# Mutating an antibody against a Clostridium YozE SAM-like protein

The target is a YozE SAM-like domain-containing protein from Clostridium.

Target sequence: MNRIILVDEKTTFRQWIVKSYLDNNPRGDLARDVLKDVNFPNTHDYSEMVDYLRYKKACKEAMDVFRSSYRTFAKLKGLD

Starting antibody Fv, numbered sequentially along each chain: VH: QVQLVQSGGEVKKPGASVKVSCKASGYTITDYTTSWVRQAPGQGLEWMGWINLRIDDDNYEQKFQGRVTMTTDTSTGTAYMELRSLTSDDTAVYYCARRDFDGTTGTDIWAFDVWGQGTTVTVSS VL: DIQLTQSPDSLAVSLGERATINCKSSQSLLHRSYKRSLLAWYQQKPGQPPKLLIYWASTRASGVPDRFSGSGSGTDFTLTISSLQAEDVAVYYCQQTATKLFTFGGGTKVDIK

Backbone model:
């Protein structure tokens, strides 16, 4: 079992996800996309990020990766 | 010209600390990952760790965890590596190197494309 | 952790002849999205820092002579010097850049026979 790393309450999803930029998996693909997109919202508001991704016409696969990644992020912050 | 210029060689006693500087010229240091690599006399290259201020992250090789601190002064474009509790096994040439990783530079090399000239640290009693 | 094993540890090659250096990774270095392997080669001459030769397993860095070529994918990689020159006497290292804990191969010393 991998060590669970707690996420500081001030950390946004953007700040958290970009640390996966070396991962060789769909979450890593999302991380690299976010890192390259200076306009990706740096916010605690889930709906704002979803609206942004829809505005950018993210495909179903990208939306699925975002939702899955956000669930992991929320669990690490204790937000259920 | 893109380059990394390191501080001069040092002689230290066991138990002391050393802080090596690495000044970046010709690029913005916060746009890249800065790695530190050392090489003991007659030995191969040993990666020590990296720091990336753009994503506010760092990683150290397990054997250096707790003894090494890597920092960057963004106002001067200078990276630092401090190694504490030195022993004779720490005698080596210490290099800084940058890693071009993301598309912000347009190259996506994913390797160490620029290296400092090296700093010799000798630990002897 | 990914281990890289280079072979041979050293070799001597006549001027103008082919030198071949192997690097084997304990895990695949193939990137799923880019479909290329995250393996770099460096040249280090005495008293100098390493110099990047090859990245993405087979792409020559700027200014690297055509006699240097990289090949292989996944776990097995080769650096080839097609016609060894005197200035190619050096130690050569492979490096994986696929994970956060970068690793180097042990090095291969190339000398003139």

Every structure and binding effect described here comes from computation, not measurement.

## VH R54L

With VH R54L in CDR-H2, the modelled interaction gets much weaker. The original arginine lies against target L35 and hydrogen-bonds to its backbone, a bond that a leucine side chain cannot make. That loss may matter, but the candidate has no reliable pose to check. R54 stays.

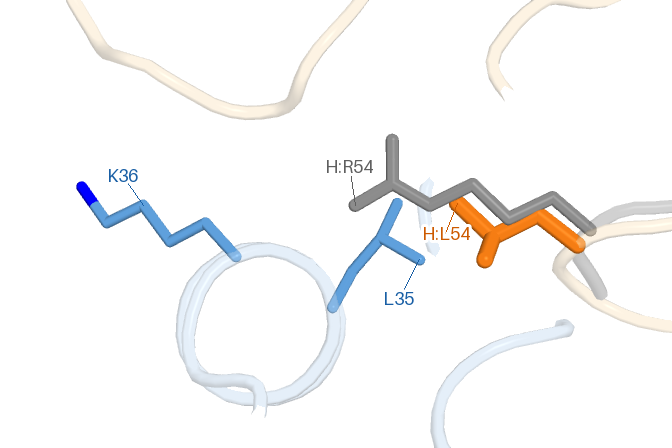
VH R54L near target L35 and K36, with the old side chain gray, the new one orange and target residues blue. These views use one predicted model apiece and draw its polar contacts as dashes; the description keeps to bonds found in a majority of the models.

## VL K100Y

VL K100Y, in CDR-L3, scores above the starting design and becomes the best design so far. Lysine contacts target L22 and hydrogen-bonds to the backbone of target K19. Tyrosine keeps both interactions, nestles against target R3, S20 and Y21, and adds hydrogen bonds to D23 and the backbone of S20, L22 and D23.

A broad ring tipped with a hydroxyl seems well suited to this mix of greasy surface and exposed backbone. Elsewhere, VH D57 gains a salt bridge to target R3.

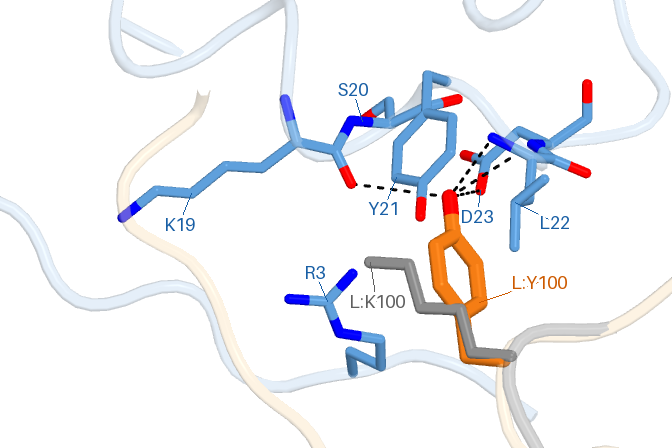
VL K100Y with target R3 and K19 through D23.

## VH D57E

The predicted effect of VH D57E is strongly negative. This CDR-H2 aspartate pairs with target R3 and rests against target K19. Glutamate keeps the charge but is a carbon longer, so the spacing may be tight, though no dependable pose emerges to confirm it. D57 stays.

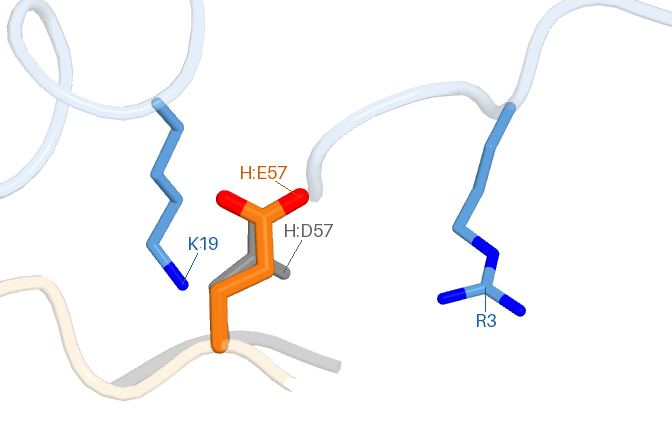
VH D57E beside target R3 and K19.

## VH D102E/G103T and VL H31Q

Combining VH D102E/G103T with VL H31Q makes the modelled interaction stronger, and all three are carried forward. In CDR-H3, D102 only grazes target L35, whereas the longer E102 reaches target K36 and forms a salt bridge. T103 has no lasting contact where glycine brushed K36.

In CDR-L1, histidine's contact with target N24 gives way to glutamine's light touches on target D23, N24 and R32. The salt bridge is a tempting explanation, but no single mutation can take the credit.

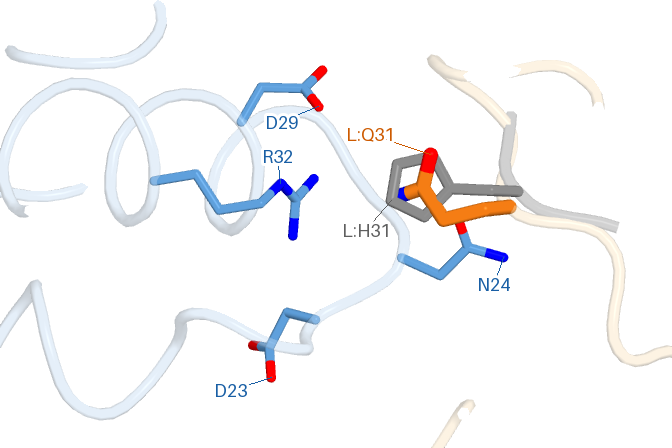
VL H31Q with target D23, N24, D29 and R32.

## VL Y100W

VL Y100W scores below the best design so far. Tryptophan covers much the same patch and still hydrogen-bonds to target D23, but tyrosine's bonds to the backbone of target K19, S20, L22 and D23 disappear. Aromatic bulk alone apparently cannot replace that polar network, so Y100 stays.

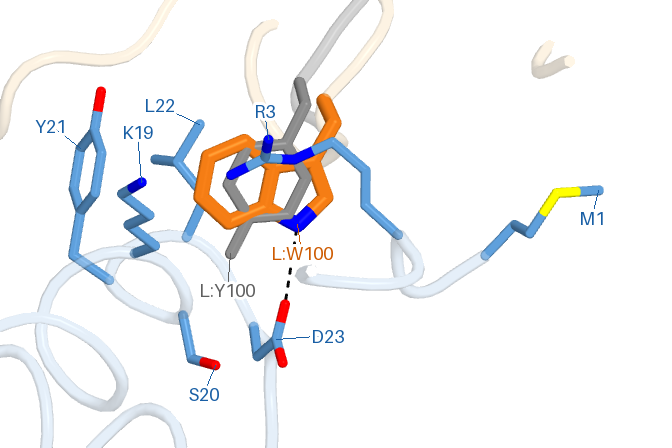
VL Y100W with target M1, R3 and K19 through D23.

## VH N52W/F101I/T105S

VH N52W/F101I/T105S leaves the modelled interaction about the same and is not kept. In CDR-H2, asparagine scarcely reaches target Y21, while W52 lies against both Y21 and L35. In CDR-H3, swapping F101 for isoleucine keeps target Y21 and adds L22, but gives up R32 and L35. Neither residue at VH 105 makes a stable contact.

VH D56 also gains a backbone hydrogen bond with target K19, while VH R54 lets go of target L35. The gains and losses may cancel.

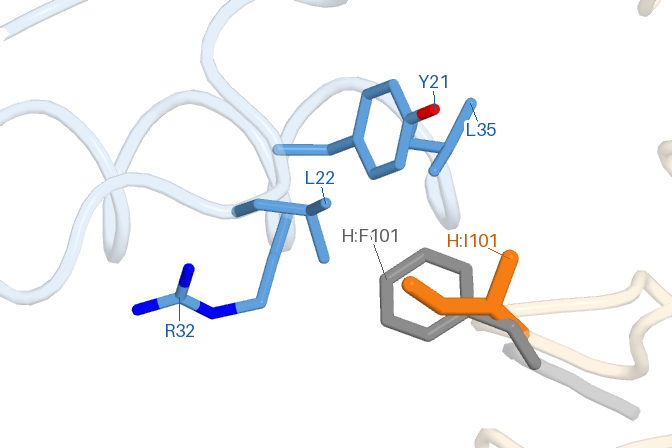
VH F101I with target Y21, L22, R32 and L35.

## VL L30Y

After VL L30Y, the modelled interaction is far weaker. This CDR-L1 leucine hydrogen-bonds through its backbone to target N24, which the tyrosine variant only skims. VH R54 also loses target L35 and VH W110 loses target R32, although VL S33 and Y34 pick up R32. The larger ring may shift how the antibody sits. L30 stays.

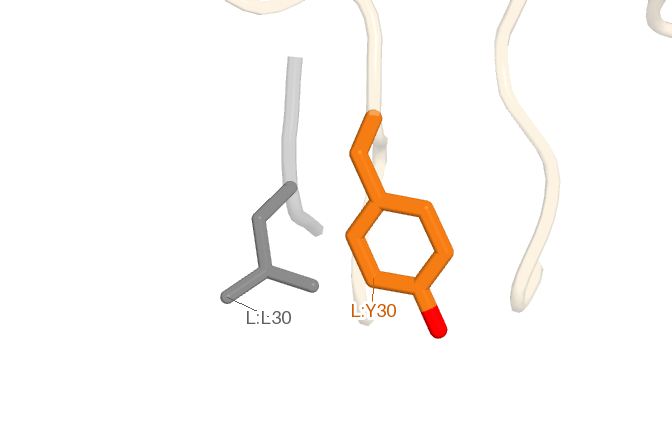
VL L30Y, with no target residue near enough to draw.

## VH I55K

The predicted effect of VH I55K is negative. Isoleucine in CDR-H2 sits against target V18 and Y21, a hydrophobic patch that offers little to a charged side chain. Lysine finds no consistent contact and the antibody adopts a different pose, suggesting that I55 helps seat it. The mutation is dropped.

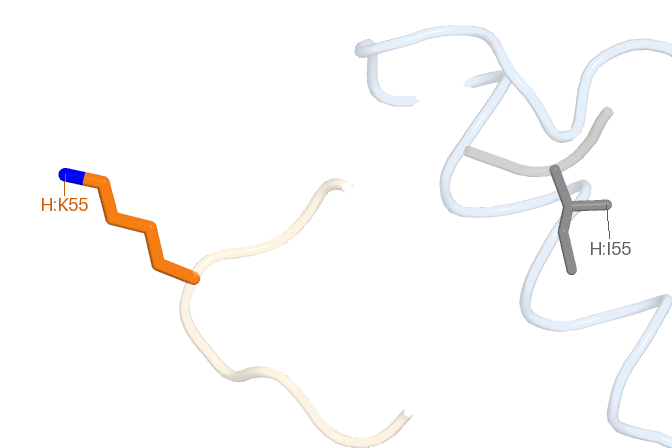
VH I55K, with the old binder laid onto the new pose and no target residue near enough to draw.

## VL Q31N

VL Q31N scores far below the best design so far, so Q31 stays. Both amides touch the target only lightly: glutamine at D23, N24 and R32, asparagine at L22, N24 and R32. That hardly explains the drop.

As with VL L30Y, however, VH R54 loses target L35 and VH W110 loses target R32, which VL Y34 now contacts. Small changes in CDR-L1 may be felt across the interface.

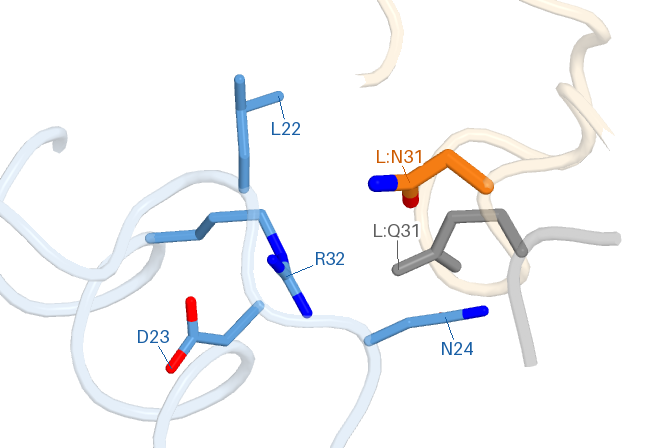
VL Q31N with target L22, D23, N24 and R32.

## VH F101V and VL T97S/Y100K

Together, VH F101V and VL T97S/Y100K have a large negative predicted effect and are discarded. Valine keeps target Y21 but loses phenylalanine's reach to R32 and L35. Lysine at VL 100 retains only target L22 and the hydrogen bond to K19's backbone. Serine at VL 97, like threonine, just brushes L22. Both lost rings are plausible causes, and this candidate cannot separate them.

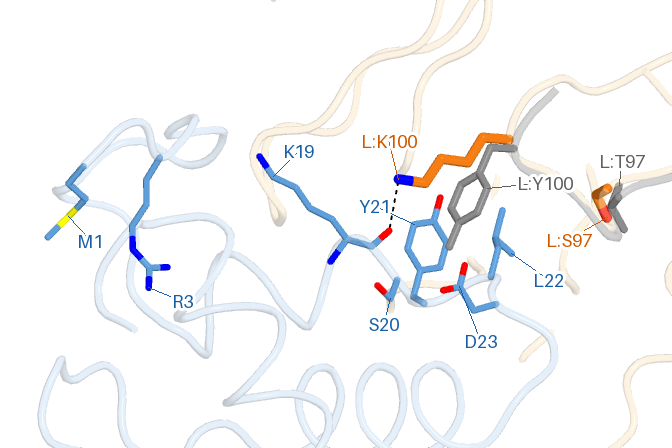
VL T97S/Y100K with target M1, R3 and K19 through D23.

## VL Y100K

VL Y100K alone makes the modelled interaction much weaker. Most of tyrosine's contacts along target S20 through D23 vanish, as does its contact with target R3 and the salt bridge between R3 and VH D57. This reversion is enough for a large drop without the previous candidate's other mutations. Y100 stays.

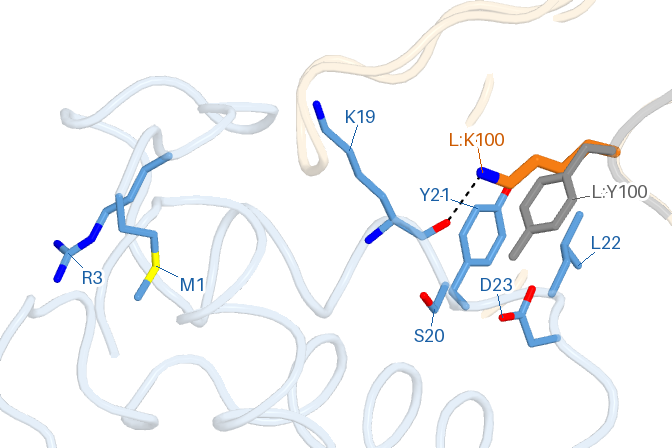
VL Y100K with target M1, R3 and K19 through D23.

## VH N52W

On its own, VH N52W has a positive predicted effect, giving a new best design so far. Where asparagine hardly met target Y21, the large indole ring lies against Y21 and L35, probably burying more hydrophobic surface. VH D56 again gains its backbone hydrogen bond with target K19.

VH R54 stops leaning on target L35 but keeps its hydrogen bond there, and VL Y100 loses contact with target Y21.

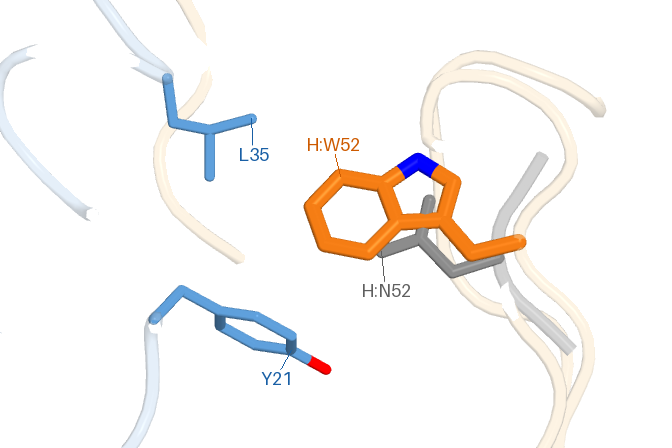
VH N52W beside target Y21 and L35.

## VH T105S

VH T105S scores about level with the best design so far and is not adopted. Neither threonine nor serine engages the target consistently, and a salt bridge from VH D108 to target K36 disappears at no clear cost. With T105S roughly neutral and N52W favorable, F101I probably offset the gain in the earlier VH N52W/F101I/T105S candidate.

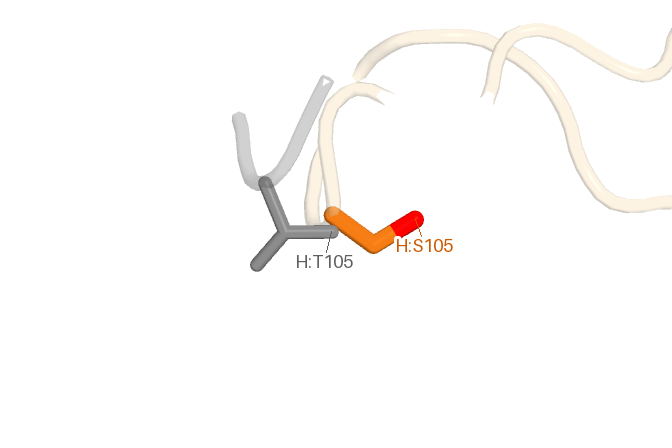
VH T105S, with no target residue near enough to draw.

## VH R99G/E102T/T103G

The modelled interaction gets weaker with VH R99G/E102T/T103G, so the set is dropped. R99 in CDR-H3 lies along target Y21 and hydrogen-bonds to it, and glycine does neither. E102 and T103 have no persistent contacts in the best design so far, and their replacements only graze the area of target L35 and K36.

VH W50 picks up target Y21, but VH F101 loses target Y21 and R32, and VH D58 loses its backbone hydrogen bond with target R3. Removing the arginine or loosening the loop with glycines could be responsible, though neither is isolated.

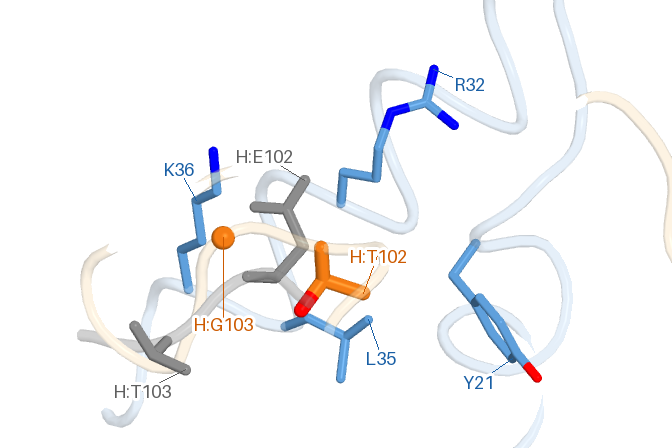
VH E102T/T103G with target Y21, R32, L35 and K36.

## VH E102T and VL T97S/A98L

VH E102T with VL T97S/A98L scores far below the best design so far and is not kept. Beforehand, E102 has no stable contact, and T97 and A98 in CDR-L3 only skim target L22. Leucine might crowd the space that alanine occupies, but without a trustworthy pose the cause stays open.

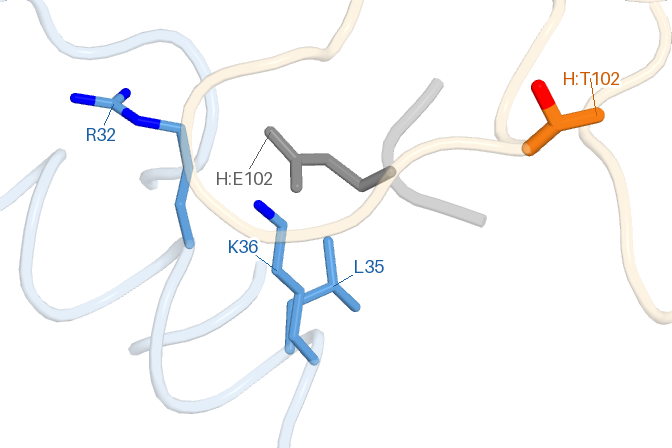
VH E102T laid onto the earlier design's pose, with target R32, L35 and K36.

## The final design

The best design overall carries VH N52W/D102E/G103T and VL H31Q/K100Y. Its modelled interaction is much stronger than the starting design's, and its predicted interface is moderately confident.

Final sequences: VH: QVQLVQSGGEVKKPGASVKVSCKASGYTITDYTTSWVRQAPGQGLEWMGWIWLRIDDDNYEQKFQGRVTMTTDTSTGTAYMELRSLTSDDTAVYYCARRDFETTTGTDIWAFDVWGQGTTVTVSS VL: DIQLTQSPDSLAVSLGERATINCKSSQSLLQRSYKRSLLAWYQQKPGQPPKLLIYWASTRASGVPDRFSGSGSGTDFTLTISSLQAEDVAVYYCQQTATYLFTFGGGTKVDIK

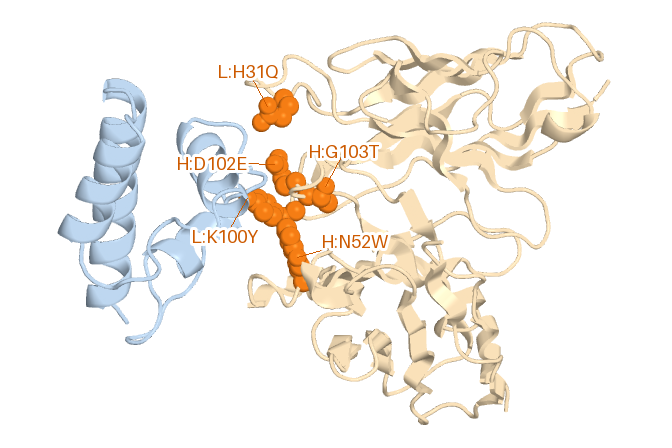
The final complex, with the target pale blue, the binder pale orange and the side chains that differ from the start as orange spheres.

## What this target wants

The predictions favor large hydrophobic side chains around target V18, Y21, L22 and L35. VH W52, I55, F101 and W110 supply them, along with VL F102. At VL 100, tyrosine is preferred to lysine or tryptophan, apparently because it pairs a ring with hydrogen bonds along target K19 through D23.

Polar contacts surround this core. VH R54 bonds to the backbone of target L35, VH R99 to target Y21, and the short, acidic VH D57 to target R3. In CDR-L1, VL L30, Q31 and R32 hold target N24, while VL S33 meets target D29. VH 105 tolerates either threonine or serine.

The predictions argue against leucine at VH 54, lysine at VH 55, tyrosine at VL 30 and, more tentatively, smaller side chains at VH 101. Even conservative swaps deserve caution: lengthening VH D57 or shortening VL Q31 by one carbon sharply weakens the modelled interaction.